# Mutating a minibinder against a Uma2 family endonuclease

The target is a Uma2 family endonuclease from Chloroflexota.

Target sequence: MVDTLTTQMTAAEFFELPETNQPTQLIDGELIVAASPIPYHQELSGNFFIGVKGIIPNGKVYFSPLDLYLDDANVPQPDLIWVAADGRCLITPKRFEGPPELIIEILSPGTARVDKIRKYRLYERHGVSEYWIVNAEERYVEVFTLVDGRYSLYGVFDEETPLTSPRLGATLDLKAIFT

Starting binder sequence: MAMTKQEKLERKYAKDLTEFLEDMLEEARGASPGEREDLKDYVRLIARTLLFFDDPAYRRAGREALEKVERV

Here is the predicted structure of the unmutated complex.
Amino acid sequence: MVDTLTTQMTAAEFFELPETNQPTQLIDGELIVAASPIPYHQELSGNFFIGVKGIIPNGKVYFSPLDLYLDDANVPQPDLIWVAADGRCLITPKRFEGPPELIIEILSPGTARVDKIRKYRLYERHGVSEYWIVNAEERYVEVFTLVDGRYSLYGVFDEETPLTSPRLGATLDLKAIFT
Amino acid sequence: MAMTKQEKLERKYAKDLTEFLEDMLEEARGASPGEREDLKDYVRLIARTLLFFDDPAYRRAGREALEKVERV
Repeated sequence: MVDTLTTQMTAAEFFELPETNQPTQLIDGELIVAASPIPYHQELSGNFFIGVKGIIPNGKVYFSPLDLYLDDANVPQPDLIWVAADGRCLITPKRFEGPPELIIEILSPGTARVDKIRKYRLYERHGVSEYWIVNAEERYVEVFTLVDGRYSLYGVFDEETPLTSPRLGATLDLKAIFT
Repeated sequence: MAMTKQEKLERKYAKDLTEFLEDMLEEARGASPGEREDLKDYVRLIARTLLFFDDPAYRRAGREALEKVERV
């Protein structure tokens, strides 16, 4: 069920909401409630966690559920993040604060196109260095990097074309992930 | 003719992008002003990506989308 609000919600108000079993996030002041992820989404998340954890140069990889506080109108719940040891994202007892060096979003068939674009713009303007959009249905990954404050498409990768990540300085075999 | 792995990926991605562009332009025409600008920016990104493909049909699709998006 998707809730529709008549007024903008702040992050402070969002954090005061009762806990729920449904994924929730705050994007541009709008509360977005999504269905629970399907099993393939969970499988991909786990496979990405293992793969990325094996190639990060430092820091830690985390996966949903998690709250990422970016500003008073925006608390997304990305599928995975890499928090670099010397990066801008802070780990607090309750949540992550500030842009991670890598965000990975795994799109399910029901993901609204507007939500994909809102997150793309949100991560770009907050300076997330590298952003992976995983098309689970078509089994490919778009890799975006920041160039002068704007995302540029670094490359597209799939099971037959190993993913290269400029920020991680590494390659990830997608055959093991899209299994 | 056998395509390389990279050529196969590019054709699949370009096909997905072309279909996505058509859907995005339709959504932008009906969207609120704020959502419209977001959709238009993403259309521009995708359309410019199509300009780098070797297949002229995809480059043409990218150029057409760039023209259409400015009229939305």

All structures and binding effects here are computed rather than measured, so they may be mistaken.

## Helices 1 and 2 at the target surface

The first design carries Leu9His/Asp38Thr. Leu9, on binder helix 1, rests against the target's Val156, Phe157, Asp158 and Thr161, while Asp38, on helix 2, forms a salt bridge with target Arg121. The design ranks far lower than the start and has no reliable bound pose. A polar ring may suit the leucine's site poorly, and threonine cannot keep the salt bridge, so either mutation could be responsible.

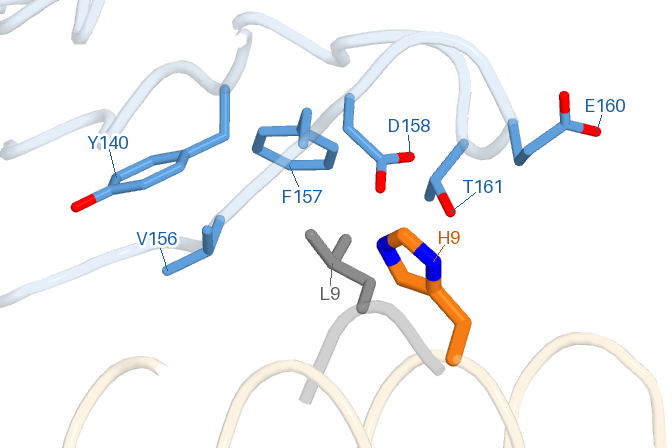
Leu9His near target Val156, Phe157, Asp158 and Thr161, with the old side chain gray, the new one orange and target residues blue. Dashes in these pictures mark polar contacts in a single prediction; the discussion ignores those that don't recur across predictions.

Gln6Ala/Asp16Val changes two helix 1 residues: Gln6 grazes target Thr161, and Asp16 lies near the like charge of target Glu138. Predicted binding is much weaker than for the start, and the binder's placement is uncertain. Removing a repulsion sounds helpful, but the aspartate may offer something valine cannot, and valine's branched side chain is also a poor helix former.

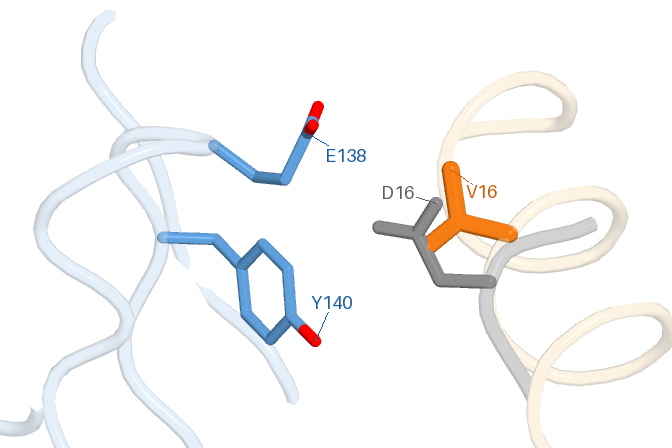
Asp16Val beside target Glu138 and Tyr140.

Gln6Leu/Asp16Arg alters the same pair, putting a hydrophobic residue by target Thr161 and a positive one by target Glu138. It greatly underperforms the start in silico. No dependable pose emerges to show a new salt bridge. Simple charge matching may not describe position 16, although the leucine could share the blame.

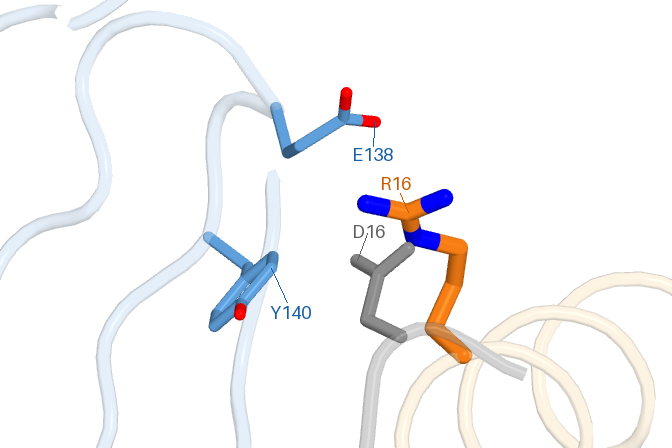
Asp16Arg beside target Glu138 and Tyr140.

Lys12Asn/Asp16Arg combines that charge reversal with a change at binder Lys12, which hydrogen-bonds to the backbone of target Glu138. This ranks far below the start, with no trustworthy pose. Asparagine may be too short to keep the bond, and the arginine is again a suspect.

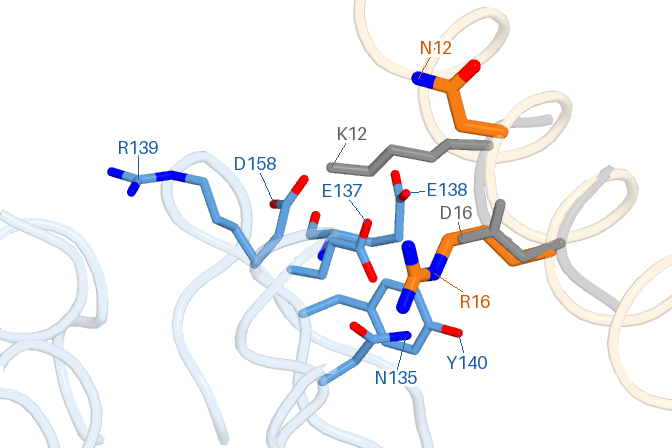
Lys12Asn/Asp16Arg laid onto the earlier design's pose, near target Asn135, Glu138 and Tyr140.

In Asp41Ser/Glu70Asp, the helix 2 residue Asp41 only brushes target Arg121, and Glu70, on helix 3, has no lasting target contact. The pair is expected to reduce affinity sharply relative to the start, and the complex is poorly defined. The starting contacts do not explain so large a loss.

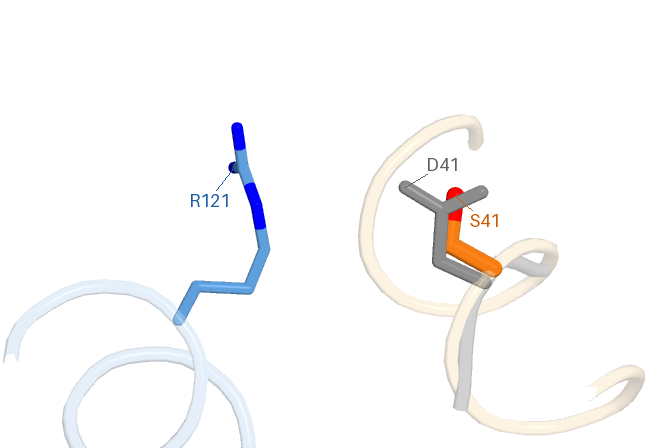
Asp41Ser overlaid on the earlier design's pose, beside target Arg121.

Asp38Asn/Leu39Ala neutralizes the helix 2 partner of target Arg121 and trims a leucine that leans on target Ile117. It ranks lower than the start, though not drastically. With no secure pose to inspect, the loss of a charge pair, of hydrophobic contact, or of both is a reasonable guess at the cause.

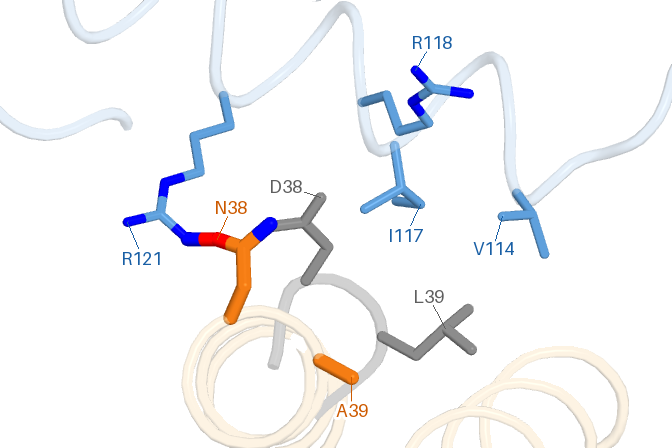
Asp38Asn/Leu39Ala among target Val114, Ile117, Arg118 and Arg121.

Asp16His changes only the binder aspartate near target Glu138. Predicted binding is far weaker than for the start, and the binder cannot be placed reliably. This isolates position 16: despite the neighboring negative charge, aspartate is preferred to a larger, mostly neutral ring, perhaps for its shape and its ability to accept hydrogen bonds.

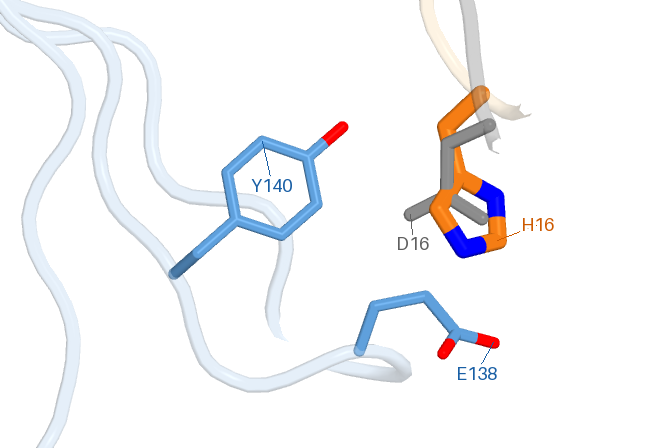
Asp16His next to target Glu138 and Tyr140.

Phe20Tyr/Thr49Val adds a hydroxyl to the helix 1 ring lying against target Arg113 and removes one from the helix 2 residue touching target Leu153. The design underperforms the start by a wide margin in silico, and its pose is unresolved. The tyrosine hydroxyl might be hard to accommodate, but its effect cannot be separated from the valine's.

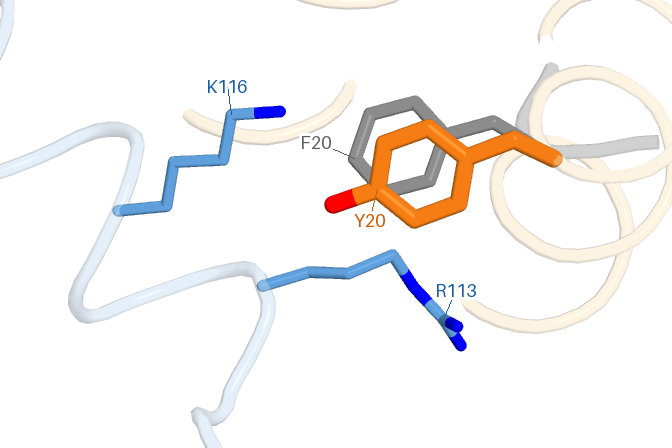
Phe20Tyr near target Arg113 and Lys116.

Glu35Asp/Tyr42Trp lies wholly on binder helix 2. Glu35 touches target Val114, while binder Tyr42 hydrogen-bonds to target Lys116 and nestles against it, Ile117 and Tyr120. The design ranks far lower than the start, without a convincing pose. Tryptophan may be too bulky here, or aspartate too short.

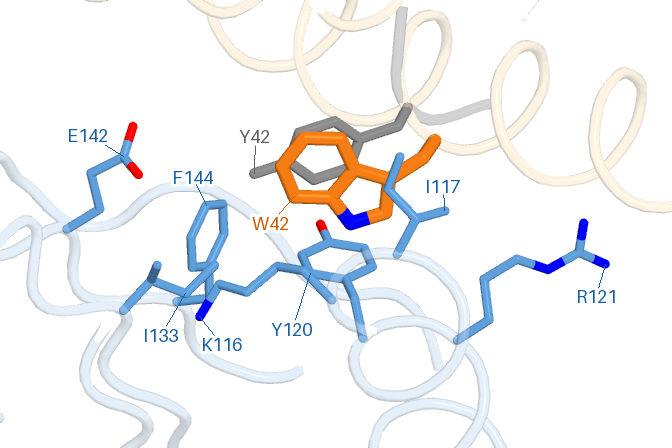
Tyr42Trp among target residues including Lys116, Ile117, Tyr120 and Phe144.

## Helix 1 along the target's loops and strands

Glu19Arg reverses the charge of a helix 1 residue that has no persistent target contact. It is expected to enhance affinity over the start, and becomes the best design so far. Arg19 forms a salt bridge with target Glu138, and probably also makes this acidic stretch of helix a better neighbor for that acidic loop. The mutation is carried forward.

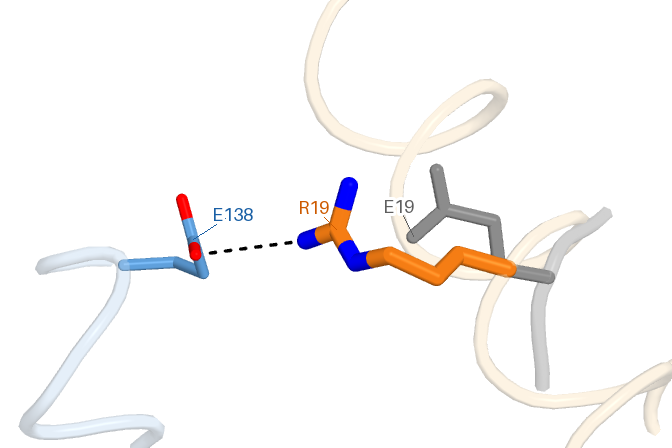
Glu19Arg and target Glu138.

Asp16Asn/Arg19Glu reverts position 19, the partner of target Glu138, and turns Asp16 into an amide. In the best design so far, Asp16 hydrogen-bonds to target Asn135 and Tyr140 and lies against the tyrosine. Predicted binding is much weaker, with no reliable pose. Losing the salt bridge and disturbing those hydrogen bonds could both contribute.

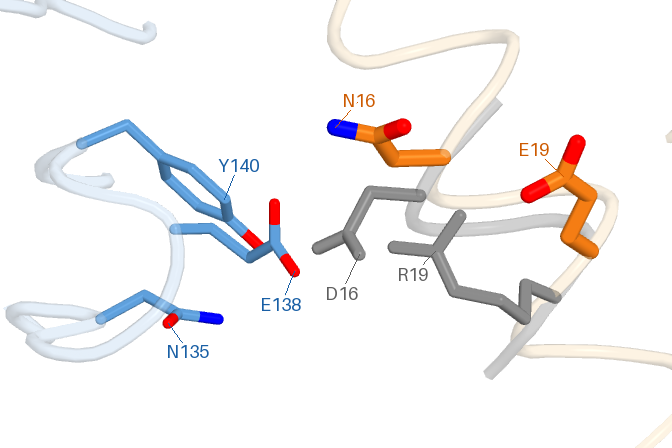
Asp16Asn/Arg19Glu near target Asn135, Glu138 and Tyr140.

Leu9Val shortens the binder side chain that covers target Val156, Phe157, Asp158 and Thr161. It ranks far below the best design so far, and its placement is uncertain. Hydrophobicity alone seems insufficient: the site probably needs leucine's reach, and the helix may prefer leucine too.

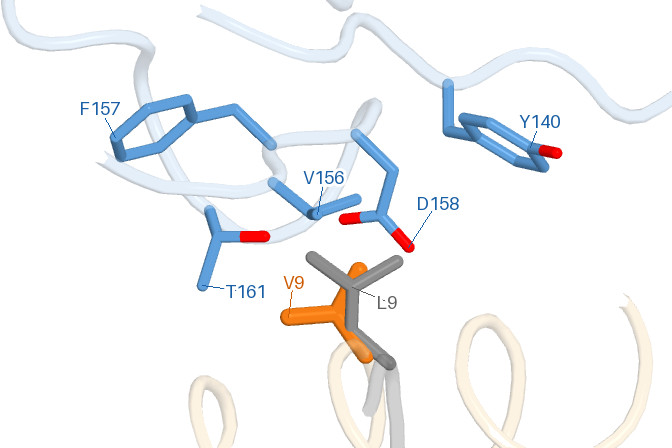
Leu9Val by target Tyr140, Val156, Phe157, Asp158 and Thr161.

Asp16His, now alongside Arg19, replaces the hydrogen-bond partner of target Asn135 and Tyr140. It strongly underperforms the best design so far in silico and yields no well-defined complex. The ring probably cannot reproduce the aspartate's bonds, and Arg19 does not compensate.

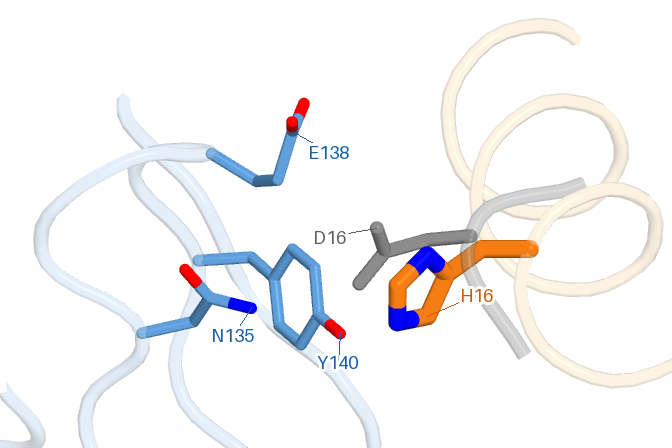
Asp16His with target Asn135, Glu138 and Tyr140.

Lys5Asn removes a lysine near the start of helix 1 that touches target Glu160 and pairs with its charge. The ranking is essentially unchanged, and the best design so far keeps Lys5. Asn5 still touches that glutamate. Binder Phe20, Tyr42 and Ile46 gain contacts with target Lys116, Tyr120 and Phe144, respectively, while binder Lys12 stops packing against target Glu138 and binder Asp38 loses a salt bridge to target Arg118. Either these changes balance, or the lysine's salt bridge is worth little.

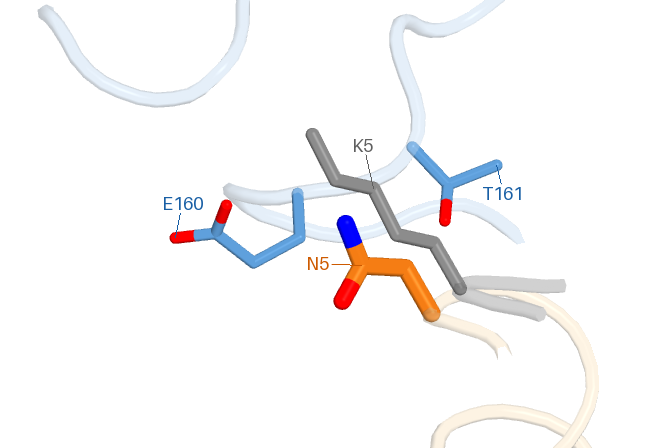
Lys5Asn beside target Glu160 and Thr161.

## The target's helix and neighboring strands

Leu45Ala cuts back a helix 2 leucine that sits against target Tyr120. It is expected to reduce affinity greatly compared with the best design so far, and no dependable pose remains. A methyl group probably leaves too little hydrophobic surface against the ring.

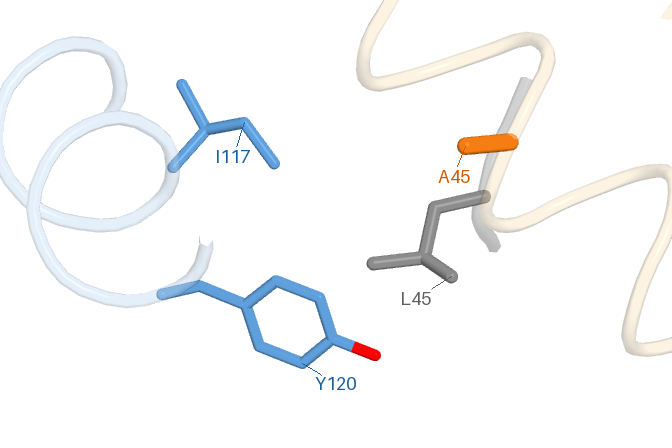
Leu45Ala superimposed on the earlier design's pose, near target Ile117 and Tyr120.

Asp16Asn, on its own, keeps the size of the residue bonded to target Asn135 and Tyr140 but removes its charge. It ranks far lower than the best design so far, with an uncertain pose. Asparagine trades an acceptor oxygen for a donor group, which suggests that the carboxylate itself matters. That would also fit the designs with valine, arginine and histidine here.

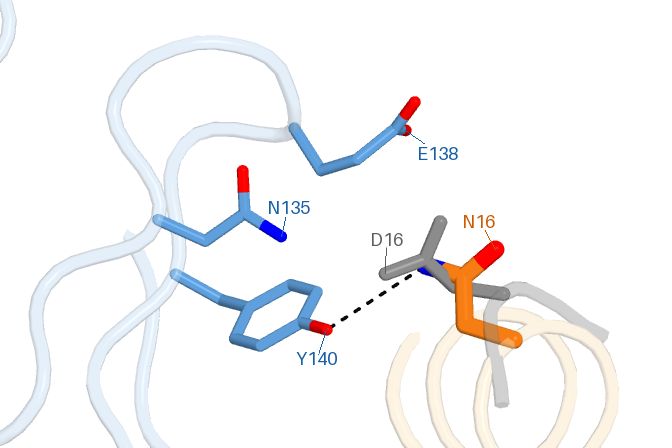
Asp16Asn facing target Asn135, Glu138 and Tyr140.

Asp41Gln changes a helix 2 aspartate that, in the best design so far, forms a salt bridge with target Arg121. Predicted binding is weaker. Gln41 finds no consistent partner, and binder Arg19 also loses its bridge to target Glu138. The negative charge may help seat the binder, consistent with the earlier design containing Asp41Ser.

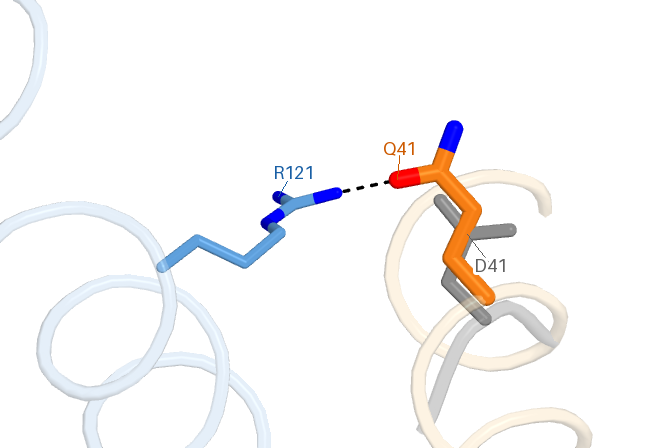
Asp41Gln next to target Arg121.

Tyr42Ser/Thr49Arg shrinks the helix 2 residue lying on target Lys116 and Ile117 and lengthens one that now only skims target Leu153. It far outperforms the best design so far in silico, and both mutations are kept. Ser42 still touches target Ile117. Arg49 forms a salt bridge with target Glu142, lies against target Tyr120 and Phe144, and hydrogen-bonds to the backbone of target Lys116, despite that lysine's like charge.

The binder also shifts: its Leu9 and Lys12 reach target Tyr140, and its Phe20 reaches target Ala112. Binder Arg19 and Asp38 lose their salt bridges to target Glu138 and Arg118, and binder Glu35 leaves target Val114. Arginine plausibly suits a site that combines aromatic rings with an acid, and serine may make room for it, but neither mutation is tested alone.

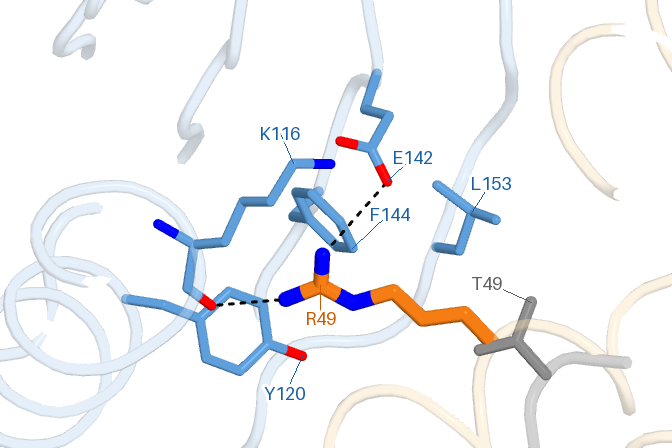
Thr49Arg among target Lys116, Tyr120, Glu142, Phe144 and Leu153.

## The whole interface

The best design overall carries Glu19Arg/Tyr42Ser/Thr49Arg. It ranks far higher than the start, and its interface is predicted with confidence.

Final binder sequence: MAMTKQEKLERKYAKDLTRFLEDMLEEARGASPGEREDLKDSVRLIARRLLFFDDPAYRRAGREALEKVERV

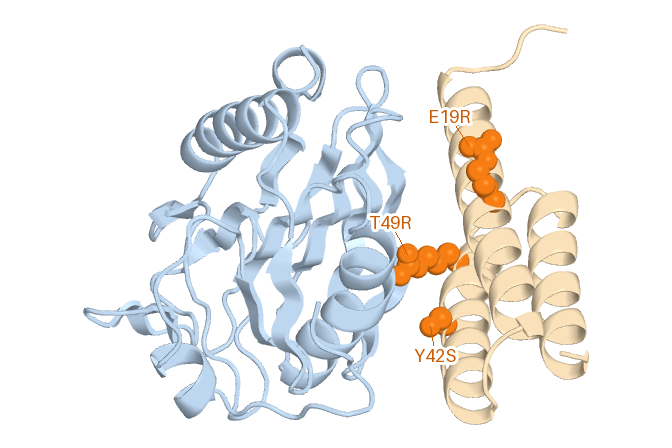
The final complex, with the target pale blue, the binder pale orange and the side chains that differ from the start as orange spheres.

On binder helix 1, the predictions favor leucine at position 9, against target Val156 and Phe157, and aspartate at 16, bonded to target Asn135 and Tyr140. Arginine is preferred to glutamate at 19, although its salt bridge is absent from the final pose, and position 5 tolerates asparagine. Binder Lys12 and Tyr13 contact the region around target Tyr140, and binder Phe20 and Glu27 meet target Arg113, but none of the four is tested individually.

On helix 2, the predictions favor an acid at 41 near target Arg121, leucine at 45 against target Tyr120, and a small residue at 42 together with an arginine at 49 that reaches target Glu142. They argue against shortening Leu9 or Leu45, against neutralizing Asp41, and against replacing Asp16 merely because a like charge sits nearby.